Mutating a minibinder against a DUF192 domain-containing protein

The target was a DUF192 domain-containing protein from Solirubrobacterales, with this sequence: MTRFCEPPARVLPGGLRVYTARTPRSRTLGLAWLPSMDPAAALHFPRCRSVHTFGMRFALDLVWLDAAGAVLRVDRDVPPRRLRSCRRARSVVEVAAGRAAAFVAAGL

The starting design was a 64-residue minibinder: DDFFFYGDAEYELAHTLLTLYFIQKLAEKEGVDFQELIDDEELFNRYYKVASKKAEERLAELAQ

Modelled complex:
């Protein structure tokens, strides 16, 4: 993926890879304007309580995490051109729609 | 699709969306292909620097 220039921050059981959005480009764009997302990849946004899906070409599952990394909420099948937030969250993980359960089960 | 927000978390989202809007407008004005811009991190960062400042200024105006 040209959007993910660095190696994943975590590799979970089953070959699941969690990348981190650290740069202005990755945090601004997220997954926007990509045609699709690898179902084994996830993008983690540290220090993030709100996301948008403008520019997205596919739906996402959102996994909202607290400061300890515990799952607070999962928003499933979020289509493009939406806003979502979780005020208790300290970060959020974006995966292809339908993939949140696999990542959570693997220890996200 | 209303992009006006009233809290700190919503400020960060509004700033991101406005920055993206200004990047698109600047690229259009300069005749830079948008797909080329988003695929080139150094080029993106140059546009981001200008656009993010414009977004901050616009949000400050709206808060008044």
């Amino acid at each position: 993926m040209t959007r993910f220039c660095e190696p994943p921050a975590r590799v979970l059981p089953g070959g699941l890879r969690v990348y981190t959005a650290r740069t202005p480009r990755s945090r601004t764009l997220g997954l926007a304007w990509l045609p699709s997302m690898d179902p084994a990849a996830a993008l983690h946004f540290p220090r993030c309580r709100s996301v948008h899906t403008f520019g997205m070409r596919f739906a996402l599952d959102l996994v909202w995490l607290d400061a300890a990394g515990a799952v607070l909420r999962v928003d499933r099948d979020v289509p493009p051109r939406r806003l979502r937030s979780c005020r208790r969250a300290r970060s959020v993980v974006e995966v292809a729609a339908g993939r949140a359960a696999a990542f959570v089960a693997a220890g996200l | 699709d209303d992009f006006f927000f009233y809290g700190d978390a919503e400020y960060e989202l509004a700033h991101t969306l406005l920055t993206l809007y200004f990047i698109q407008k600047l690229a259009e004005k300069e005749g830079v292909d948008f797909q080329e811009l988003i695929d080139d991190e150094e080029l993106f960062n140059r546009y981001y620097k200008v656009a993010s400042k414009k977004a901050e200024e616009r949000l400050a105006e709206l808060a008044q």

The site included a helical stretch of the target carrying Pro24, Arg25, Arg27, Thr28 and Leu29, the nearby loop residue Trp33, and a strand surface formed by Ser50, Val51, His52 and Leu83. The binder's first helix ran from that strand surface toward Trp33, its second met Trp33 and Leu29, and its third lay against Pro24 and Arg25. A binder loop ahead of the first helix reached the target's Arg49 and Arg87.

All structures and outcomes described here were computed, and none was measured in an experiment. Each round introduced one or more mutations into the best design so far, called the template, and was judged against it.

Round 1. Mutating tyrosine 48 to tryptophan left the modelled interface essentially unchanged. In the binder's third helix, the tyrosine had rested against the target's Pro24. Tryptophan kept that contact and also reached the target's Thr28, forming a hydrogen bond with it, while the binder's Leu17 picked up the target's Phe54. Either aromatic ring evidently suited the proline surface, but the extra contacts brought no clear advantage, so the starting design remained the template.

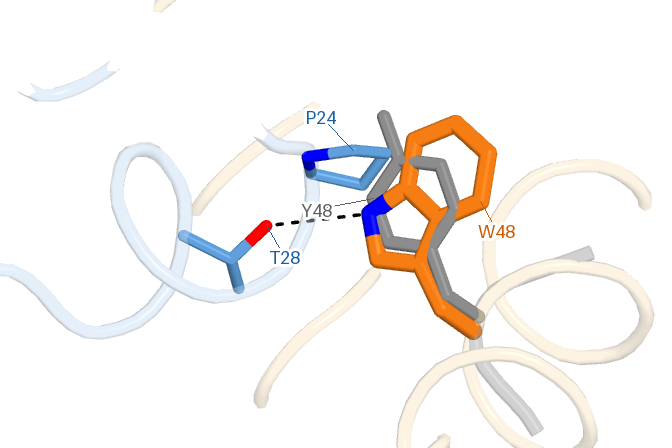
Tyrosine 48 to tryptophan beside the target's Pro24 and Thr28, with the old side chain in gray, the new one in orange and target residues in blue. Dashes in these pictures mark polar contacts in a single prediction; the text follows the consensus of the predictions, so the two can differ.

Round 2. Phenylalanine 3 to tryptophan, alanine 9 to valine, isoleucine 38 to aspartate and phenylalanine 44 to histidine were together predicted to impair binding severely. The variant could not be placed reliably on the target. In the template, the binder's Phe3 had no stable contact and Ala9 touched the target's Arg49, while Ile38 covered the target's Leu29 and Trp33, and Phe44 covered Arg25, Thr28 and Leu29. Making both side chains around Leu29 more polar was a plausible cause, although no single mutation could be blamed.

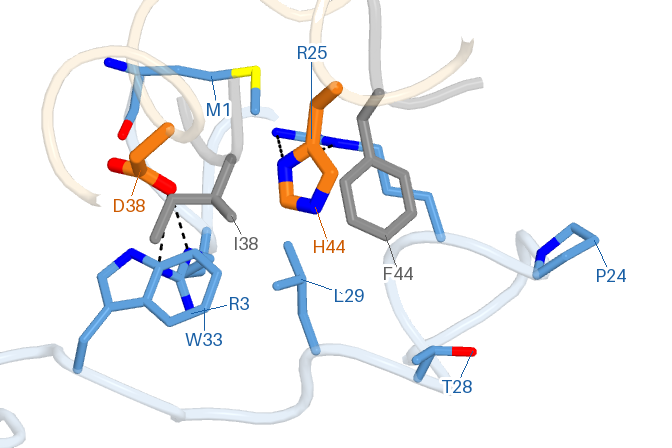
Phenylalanine 44 to histidine and isoleucine 38 to aspartate, shown with target residues including Arg25, Thr28, Leu29 and Trp33.

Round 3. The predicted effect of glutamate 12 to tryptophan was neutral. This first-helix glutamate had formed a salt bridge with the target's Arg27, whereas tryptophan found no lasting partner. The binder's Leu17 again gained the target's Phe54. The salt bridge appeared dispensable, perhaps because water competes well for exposed charges, and the template stayed as it was.

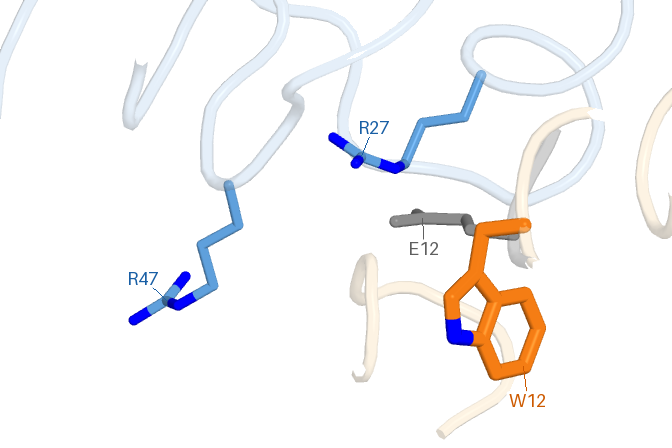
Glutamate 12 to tryptophan, with the target's Arg27 and Arg47.

Round 4. With leucine 13 to glutamate, leucine 17 to isoleucine, phenylalanine 34 to leucine and tyrosine 48 to arginine, the modelled interface deteriorated. The binder's Leu13 had lain across the target's Ser50, Val51, His52 and Leu83. Glutamate hydrogen-bonded to the backbone of Val51 and His52 but lost Leu83. The other new side chains kept their old partners, with Ile17 adding the target's Phe54 and Arg48 adding Thr28. The whole binder shifted, however: its Ile23 met the target's Trp33, its Ala9 left Arg49, and its Phe44 left Thr28. The cost of burying a carboxylate may have outweighed the new hydrogen bonds, but this round did not isolate that effect.

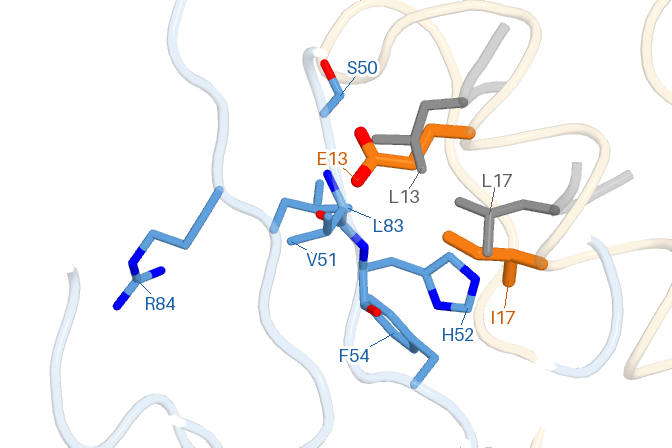
Leucine 13 to glutamate and leucine 17 to isoleucine, with target residues including Ser50, Val51, His52, Phe54 and Leu83.

Round 5. Alanine 9 to isoleucine was predicted to improve binding. Both side chains, in the binder's loop, lay against the target's Arg49, so no new partner explained the gain. Arginine has a hydrocarbon stem beneath its charged tip, which isoleucine may have covered better, and a branched residue may also have steadied the loop. The variant with Ile9 became the template.

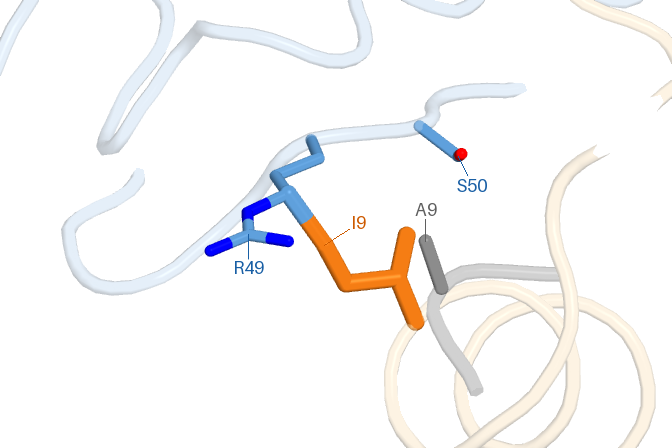
Alanine 9 to isoleucine, next to the target's Arg49 and Ser50.

Round 6. The variant combining aspartate 2 to asparagine, isoleucine 9 to glutamate, leucine 17 to threonine and phenylalanine 34 to tryptophan was predicted to bind more weakly. The binder's Glu9 spread over the target's Arg47, Cys48 and Arg49, yet formed no salt bridge. Thr17 only grazed the target's His52, against which leucine had sat firmly. Asn2 lost the aspartate's faint contacts with the target's Arg73 and Ser85, and Trp34 stayed on the target's Trp33. Reduced nonpolar surface at positions 9 and 17 could account for the decline, which came despite a restored salt bridge from the binder's Glu12 to the target's Arg27.

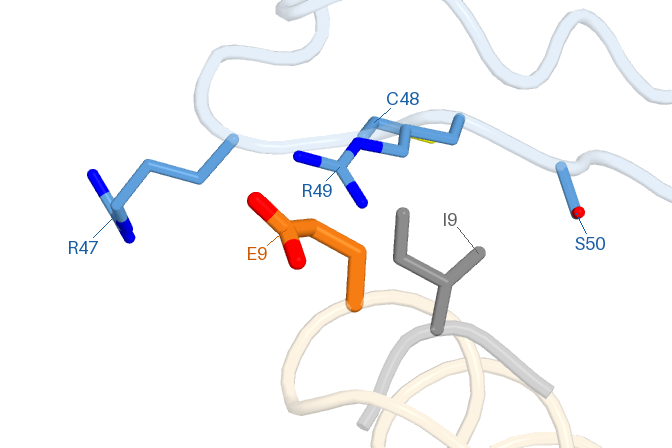
Isoleucine 9 to glutamate, with the target's Arg47, Cys48, Arg49 and Ser50.

Round 7. For leucine 13 to aspartate, leucine 17 to tyrosine, aspartate 39 to glutamate and phenylalanine 44 to glutamine, the predicted effect was strongly negative. No trustworthy bound arrangement emerged. The mutations replaced both binder leucines on the target's strand around His52, along with the ring that covered the target's Thr28 and Leu29, while Asp39 had merely brushed the target's Arg25. Disturbing both patches at once probably left too little to hold the binder in place.

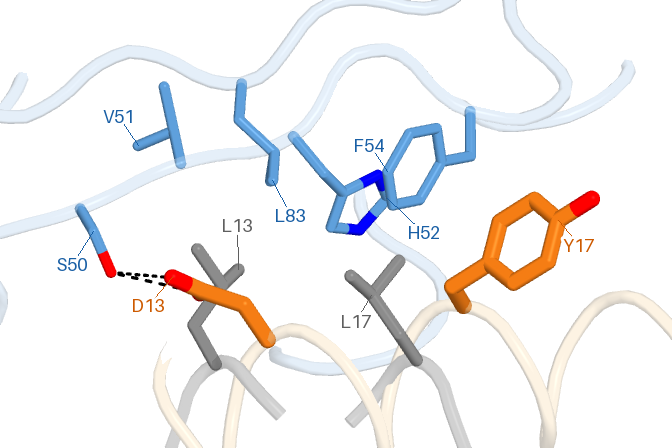
Leucine 13 to aspartate and leucine 17 to tyrosine, with the target's Ser50, Val51, His52, Phe54 and Leu83.

Round 8. On its own, isoleucine 38 to arginine made the modelled interface deteriorate sharply. The backbone at this second-helix position still hydrogen-bonded to the target's Arg25, and the new side chain still touched Leu29. However, it lost the target's Trp33 and brought a positive charge close to the target's Arg3. Repulsion and poorer nonpolar packing probably both contributed, and the preserved backbone bond did not make up for them.

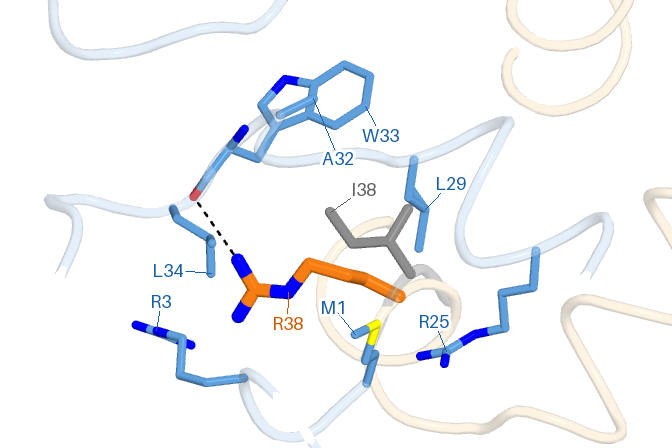
Isoleucine 38 to arginine, among target residues including Arg3, Arg25, Leu29 and Trp33.

Round 9. The modelled interface improved with glutamine 35 to methionine and aspartate 39 to asparagine. In the binder's second helix, Gln35 had only skimmed the target's Trp33 and Arg57, whereas methionine settled against Trp33. Position 39 stayed in marginal contact with the target's Arg25. Methionine's flexible, sulfur-containing side chain fits well against aromatic rings, making it the likelier contributor, though the two mutations were never separated. Both were carried forward.

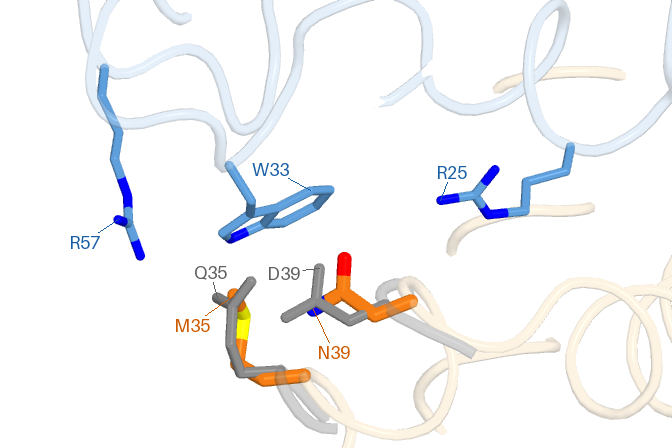
Glutamine 35 to methionine and aspartate 39 to asparagine, with the target's Arg25, Trp33 and Arg57.

Round 10. Glycine 7 to serine together with threonine 16 to isoleucine was predicted to impair binding. In the binder's loop, Ser7 made slight contact with the target's Arg87, where glycine had made none. Ile16 touched the target's Thr28 just as threonine had, but the binder's Leu13 lost the target's His52. The bulkier residue may have nudged the first helix, or losing glycine may have constrained the loop.

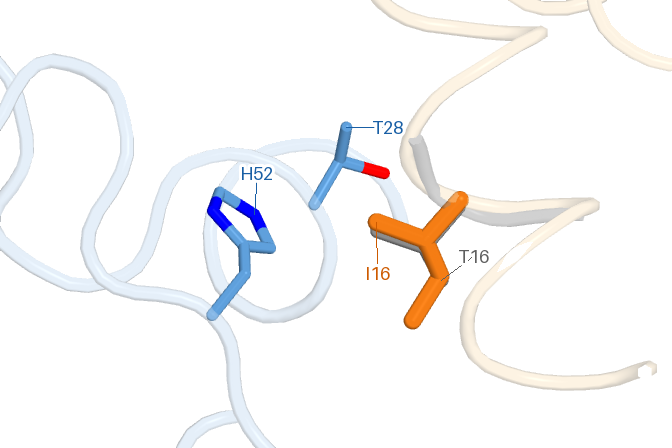
Threonine 16 to isoleucine, with the target's Thr28 and His52.

Round 11. Isoleucine 9 to valine, leucine 13 to isoleucine, leucine 20 to valine and glutamate 41 to lysine had little net effect on predicted binding. Position 9 had no persistent contact in this template or in the variant. The binder's Ile13 kept the target's Ser50 and Val51 but lost His52, and Val20 kept Trp33 but lost Thr28. Lys41 still lay along the target's Arg25, without the glutamate's salt bridge to it or hydrogen bond to Thr23. The return of the salt bridge between the binder's Glu12 and the target's Arg27 may have offset some of these losses. The template was retained.

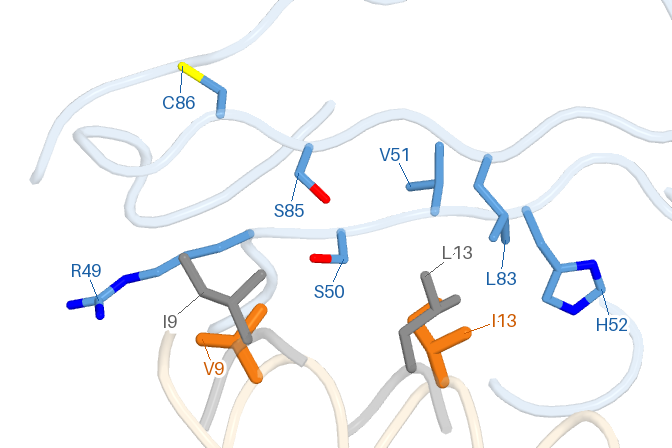
Leucine 13 to isoleucine and isoleucine 9 to valine, with target residues including Arg49, Ser50, Val51, His52 and Leu83.

Round 12. Predicted binding also stayed about level after phenylalanine 5 to lysine, leucine 13 to glutamine, leucine 20 to isoleucine and glutamate 28 to lysine. Binder positions 5 and 28 had no stable contacts before or after. Gln13 traded the target's Val51 and His52 for Leu83 while keeping Ser50, and Ile20 held Thr28 but released Trp33. The binder's Glu10 regained a salt bridge with the target's Arg87. Position 13 thus seemed to accept a neutral polar residue, at least in this combination, but none of the mutations was adopted.

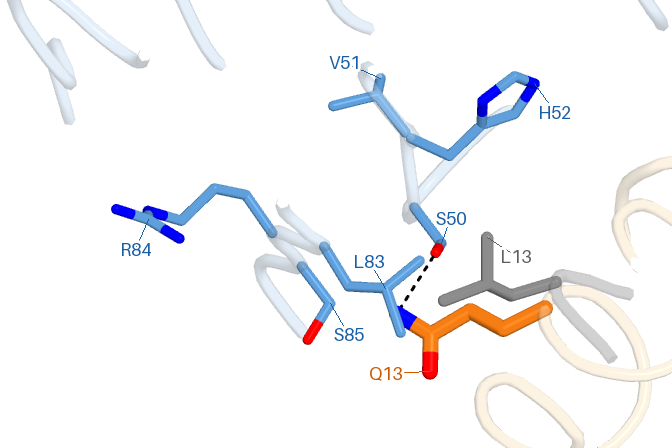
Leucine 13 to glutamine, with target residues including Ser50, Val51, His52 and Leu83.

Round 13. The single mutation phenylalanine 44 to arginine was predicted to weaken binding drastically. The phenylalanine, in the binder's third helix, had nestled among the target's Arg25, Thr28 and Leu29, and without it no dependable complex was obtained. Histidine and glutamine here had accompanied the same result in rounds 2 and 7. The simplest inference was that this spot needed a large nonpolar side chain, with arginine perhaps also being repelled by the target's Arg25.

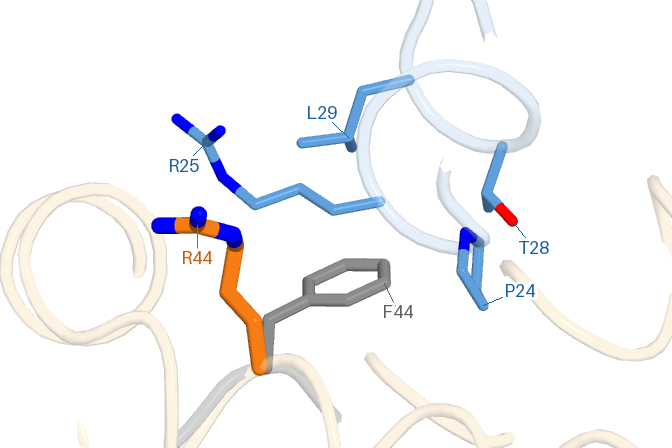
Phenylalanine 44 to arginine, with the variant laid onto the template's pose beside the target's Pro24, Arg25, Thr28 and Leu29.

Round 14. A variant carrying glutamate 10 to aspartate, histidine 15 to phenylalanine, glutamine 24 to lysine and glutamate 28 to lysine was predicted to bind more tightly. The binder's Lys24 lay against the target's Trp33, which glutamine had scarcely reached. Lysine suits a tryptophan because its hydrocarbon chain can cover the ring and its charge can interact with the aromatic face. Asp10 came lightly against the target's Arg49 and Ser50, where the glutamate had no regular partner, and positions 15 and 28 remained out of steady contact. Lys24 offered the clearest explanation, but was not tested alone. All four mutations entered the template.

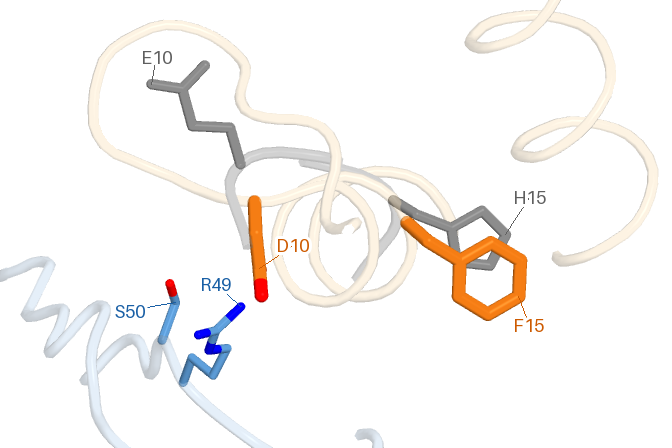
Glutamate 10 to aspartate and histidine 15 to phenylalanine, with the target's Arg49 and Ser50.

Round 15. Aspartate 8 to tryptophan paired with isoleucine 38 to valine had a negative predicted effect. In the binder's loop, Trp8 lost the aspartate's weak contacts with the target's Ser50 and Ser85. Val38 preserved the backbone hydrogen bond to the target's Arg25 and still touched Leu29 and Trp33, so the contacts did little to explain the result. Valine is one carbon smaller and may have filled the space less well, though the loop mutation could equally have been responsible.

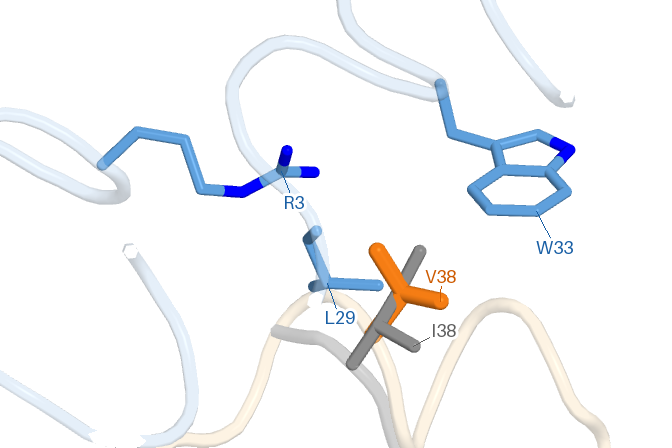
Isoleucine 38 to valine, with the target's Arg3, Leu29 and Trp33.

Round 16. Aspartate 10 to phenylalanine, leucine 17 to glutamine, lysine 24 to arginine and glutamate 41 to aspartate caused a large deterioration in the modelled interface. Several contacts looked attractive: the binder's Phe10 reached the target's Ser50, Leu83 and Ser85, Ile9 met Arg49 and Arg87, Gln17 added a hydrogen bond to His52, and Asp41 kept the salt bridge to Arg25. However, the binder's Arg24 hardly reached the target's Trp33, and Leu20 lost it altogether. Uncovering that ring and making position 17 polar may have cost more than the new contacts supplied.

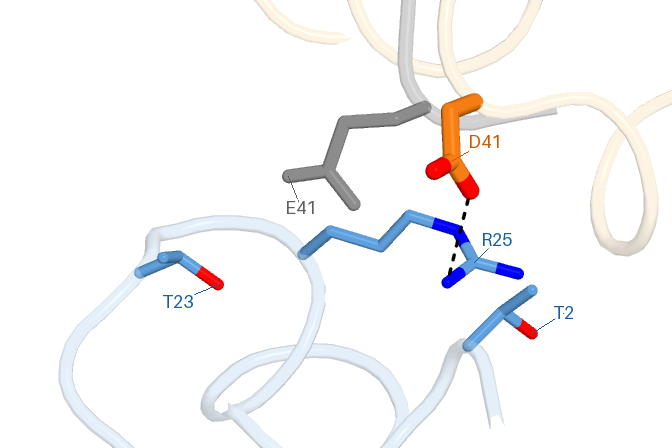
Glutamate 41 to aspartate, with the target's Thr2, Thr23 and Arg25.

Round 17. With only isoleucine 9 to proline, the design was predicted to bind more weakly. In this template the binder's Ile9 leaned on the target's Leu83, whereas proline lay against Arg49. Proline restricts the backbone and has less reach, so it may have held the loop in a less suitable shape. Since isoleucine's partners had varied between templates, its benefit probably did not rest on any one contact.

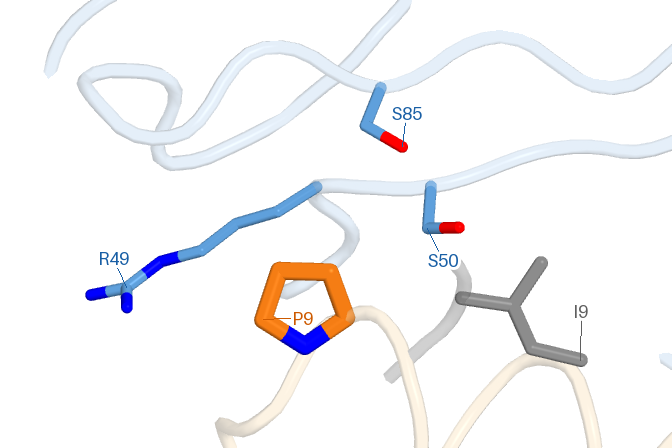
Isoleucine 9 to proline, with the template laid onto the variant's pose near the target's Arg49, Ser50 and Ser85.

Round 18. Glutamate 56 to lysine made no appreciable difference to predicted binding. Neither side chain at this third-helix position had a steady contact with the target, which probably explained why reversing the charge mattered so little. The template kept its glutamate.

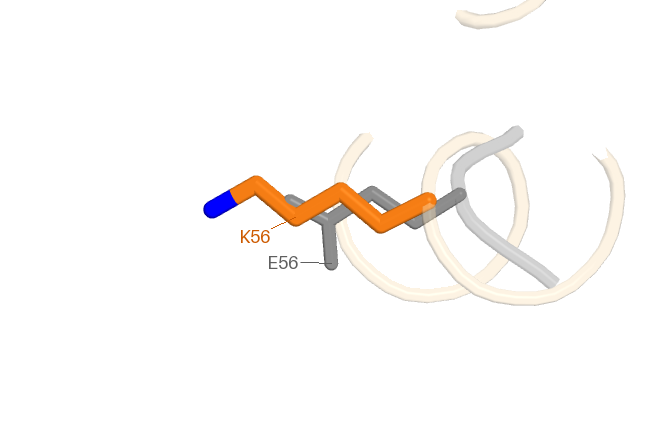
Glutamate 56 to lysine, with no target residue close enough to be drawn.

Round 19. Phenylalanine 5 to glutamine, glycine 7 to glutamate, aspartate 10 to tyrosine and leucine 20 to histidine were predicted to impair binding greatly. The binder's His20 stayed on the target's Thr28 and hydrogen-bonded to its backbone, but gave up Trp33. The three new loop residues made only glancing contacts among the target's Arg49, Arg87 and Arg90. The binder's Ile9 gained the target's Arg49, Arg87 and a backbone hydrogen bond to Ser50, while Leu13 lost Ser50 and Glu41 lost its salt bridge to Arg25. Ile20 had lost Trp33 in round 12 without net harm, so histidine's polarity or the rearranged loop seemed a better explanation than that loss alone.

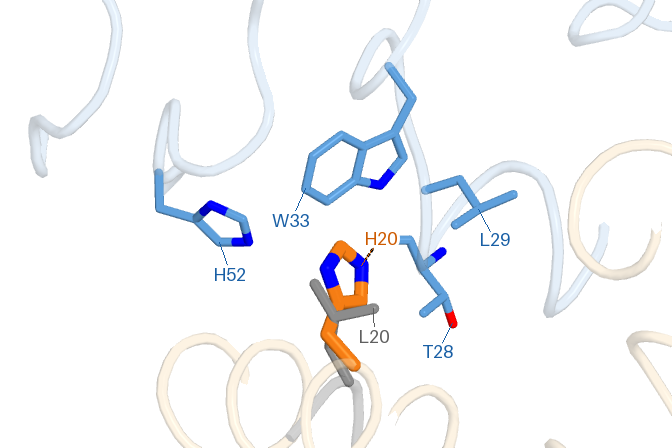
Leucine 20 to histidine, with the target's Thr28, Leu29, Trp33 and His52.

The best design was the template from round 14. It carried Ile9, Asp10, Phe15, Lys24, Lys28, Met35 and Asn39, had a confidently modelled interface, and was predicted to bind far more tightly than the starting design. Its sequence was: DDFFFYGDIDYELAFTLLTLYFIKKLAKKEGVDFMELINDEELFNRYYKVASKKAEERLAELAQ

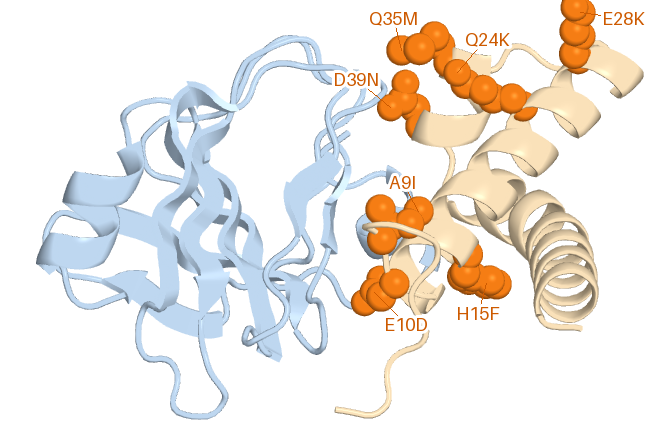
The final complex, with the target in pale blue, the binder in pale orange and the side chains that differ from the start as orange spheres.

Against this target, the predictions favored nonpolar cover for Thr28, Leu29 and Trp33. The firmest preferences were for phenylalanine at binder position 44 and isoleucine at 38, where single mutations to arginine were very damaging. Around the target's Trp33, the favored arrangement combined the binder's Leu20 and Phe34 with Met35 and Lys24, although those last two each arrived alongside other mutations. Along the first helix, the best design kept Thr16 against the target's Thr28 and leucines at 13 and 17 against its strand. Position 13 tolerated isoleucine or glutamine in combinations, and position 20 valine or isoleucine, while every variant that replaced Leu17 fared worse. The predictions also favored isoleucine at loop position 9 and accepted either tyrosine or tryptophan at 48, over the target's Pro24.

The predictions argued against charged or polar residues at binder positions 38 and 44, proline at 9 and, less certainly, acids at 13 and histidine at 20. Although the site was rich in arginine, salt bridges from binder positions 12 and 41 could be lost without net predicted harm, and new hydrogen bonds did not rescue variants that disturbed the nonpolar packing.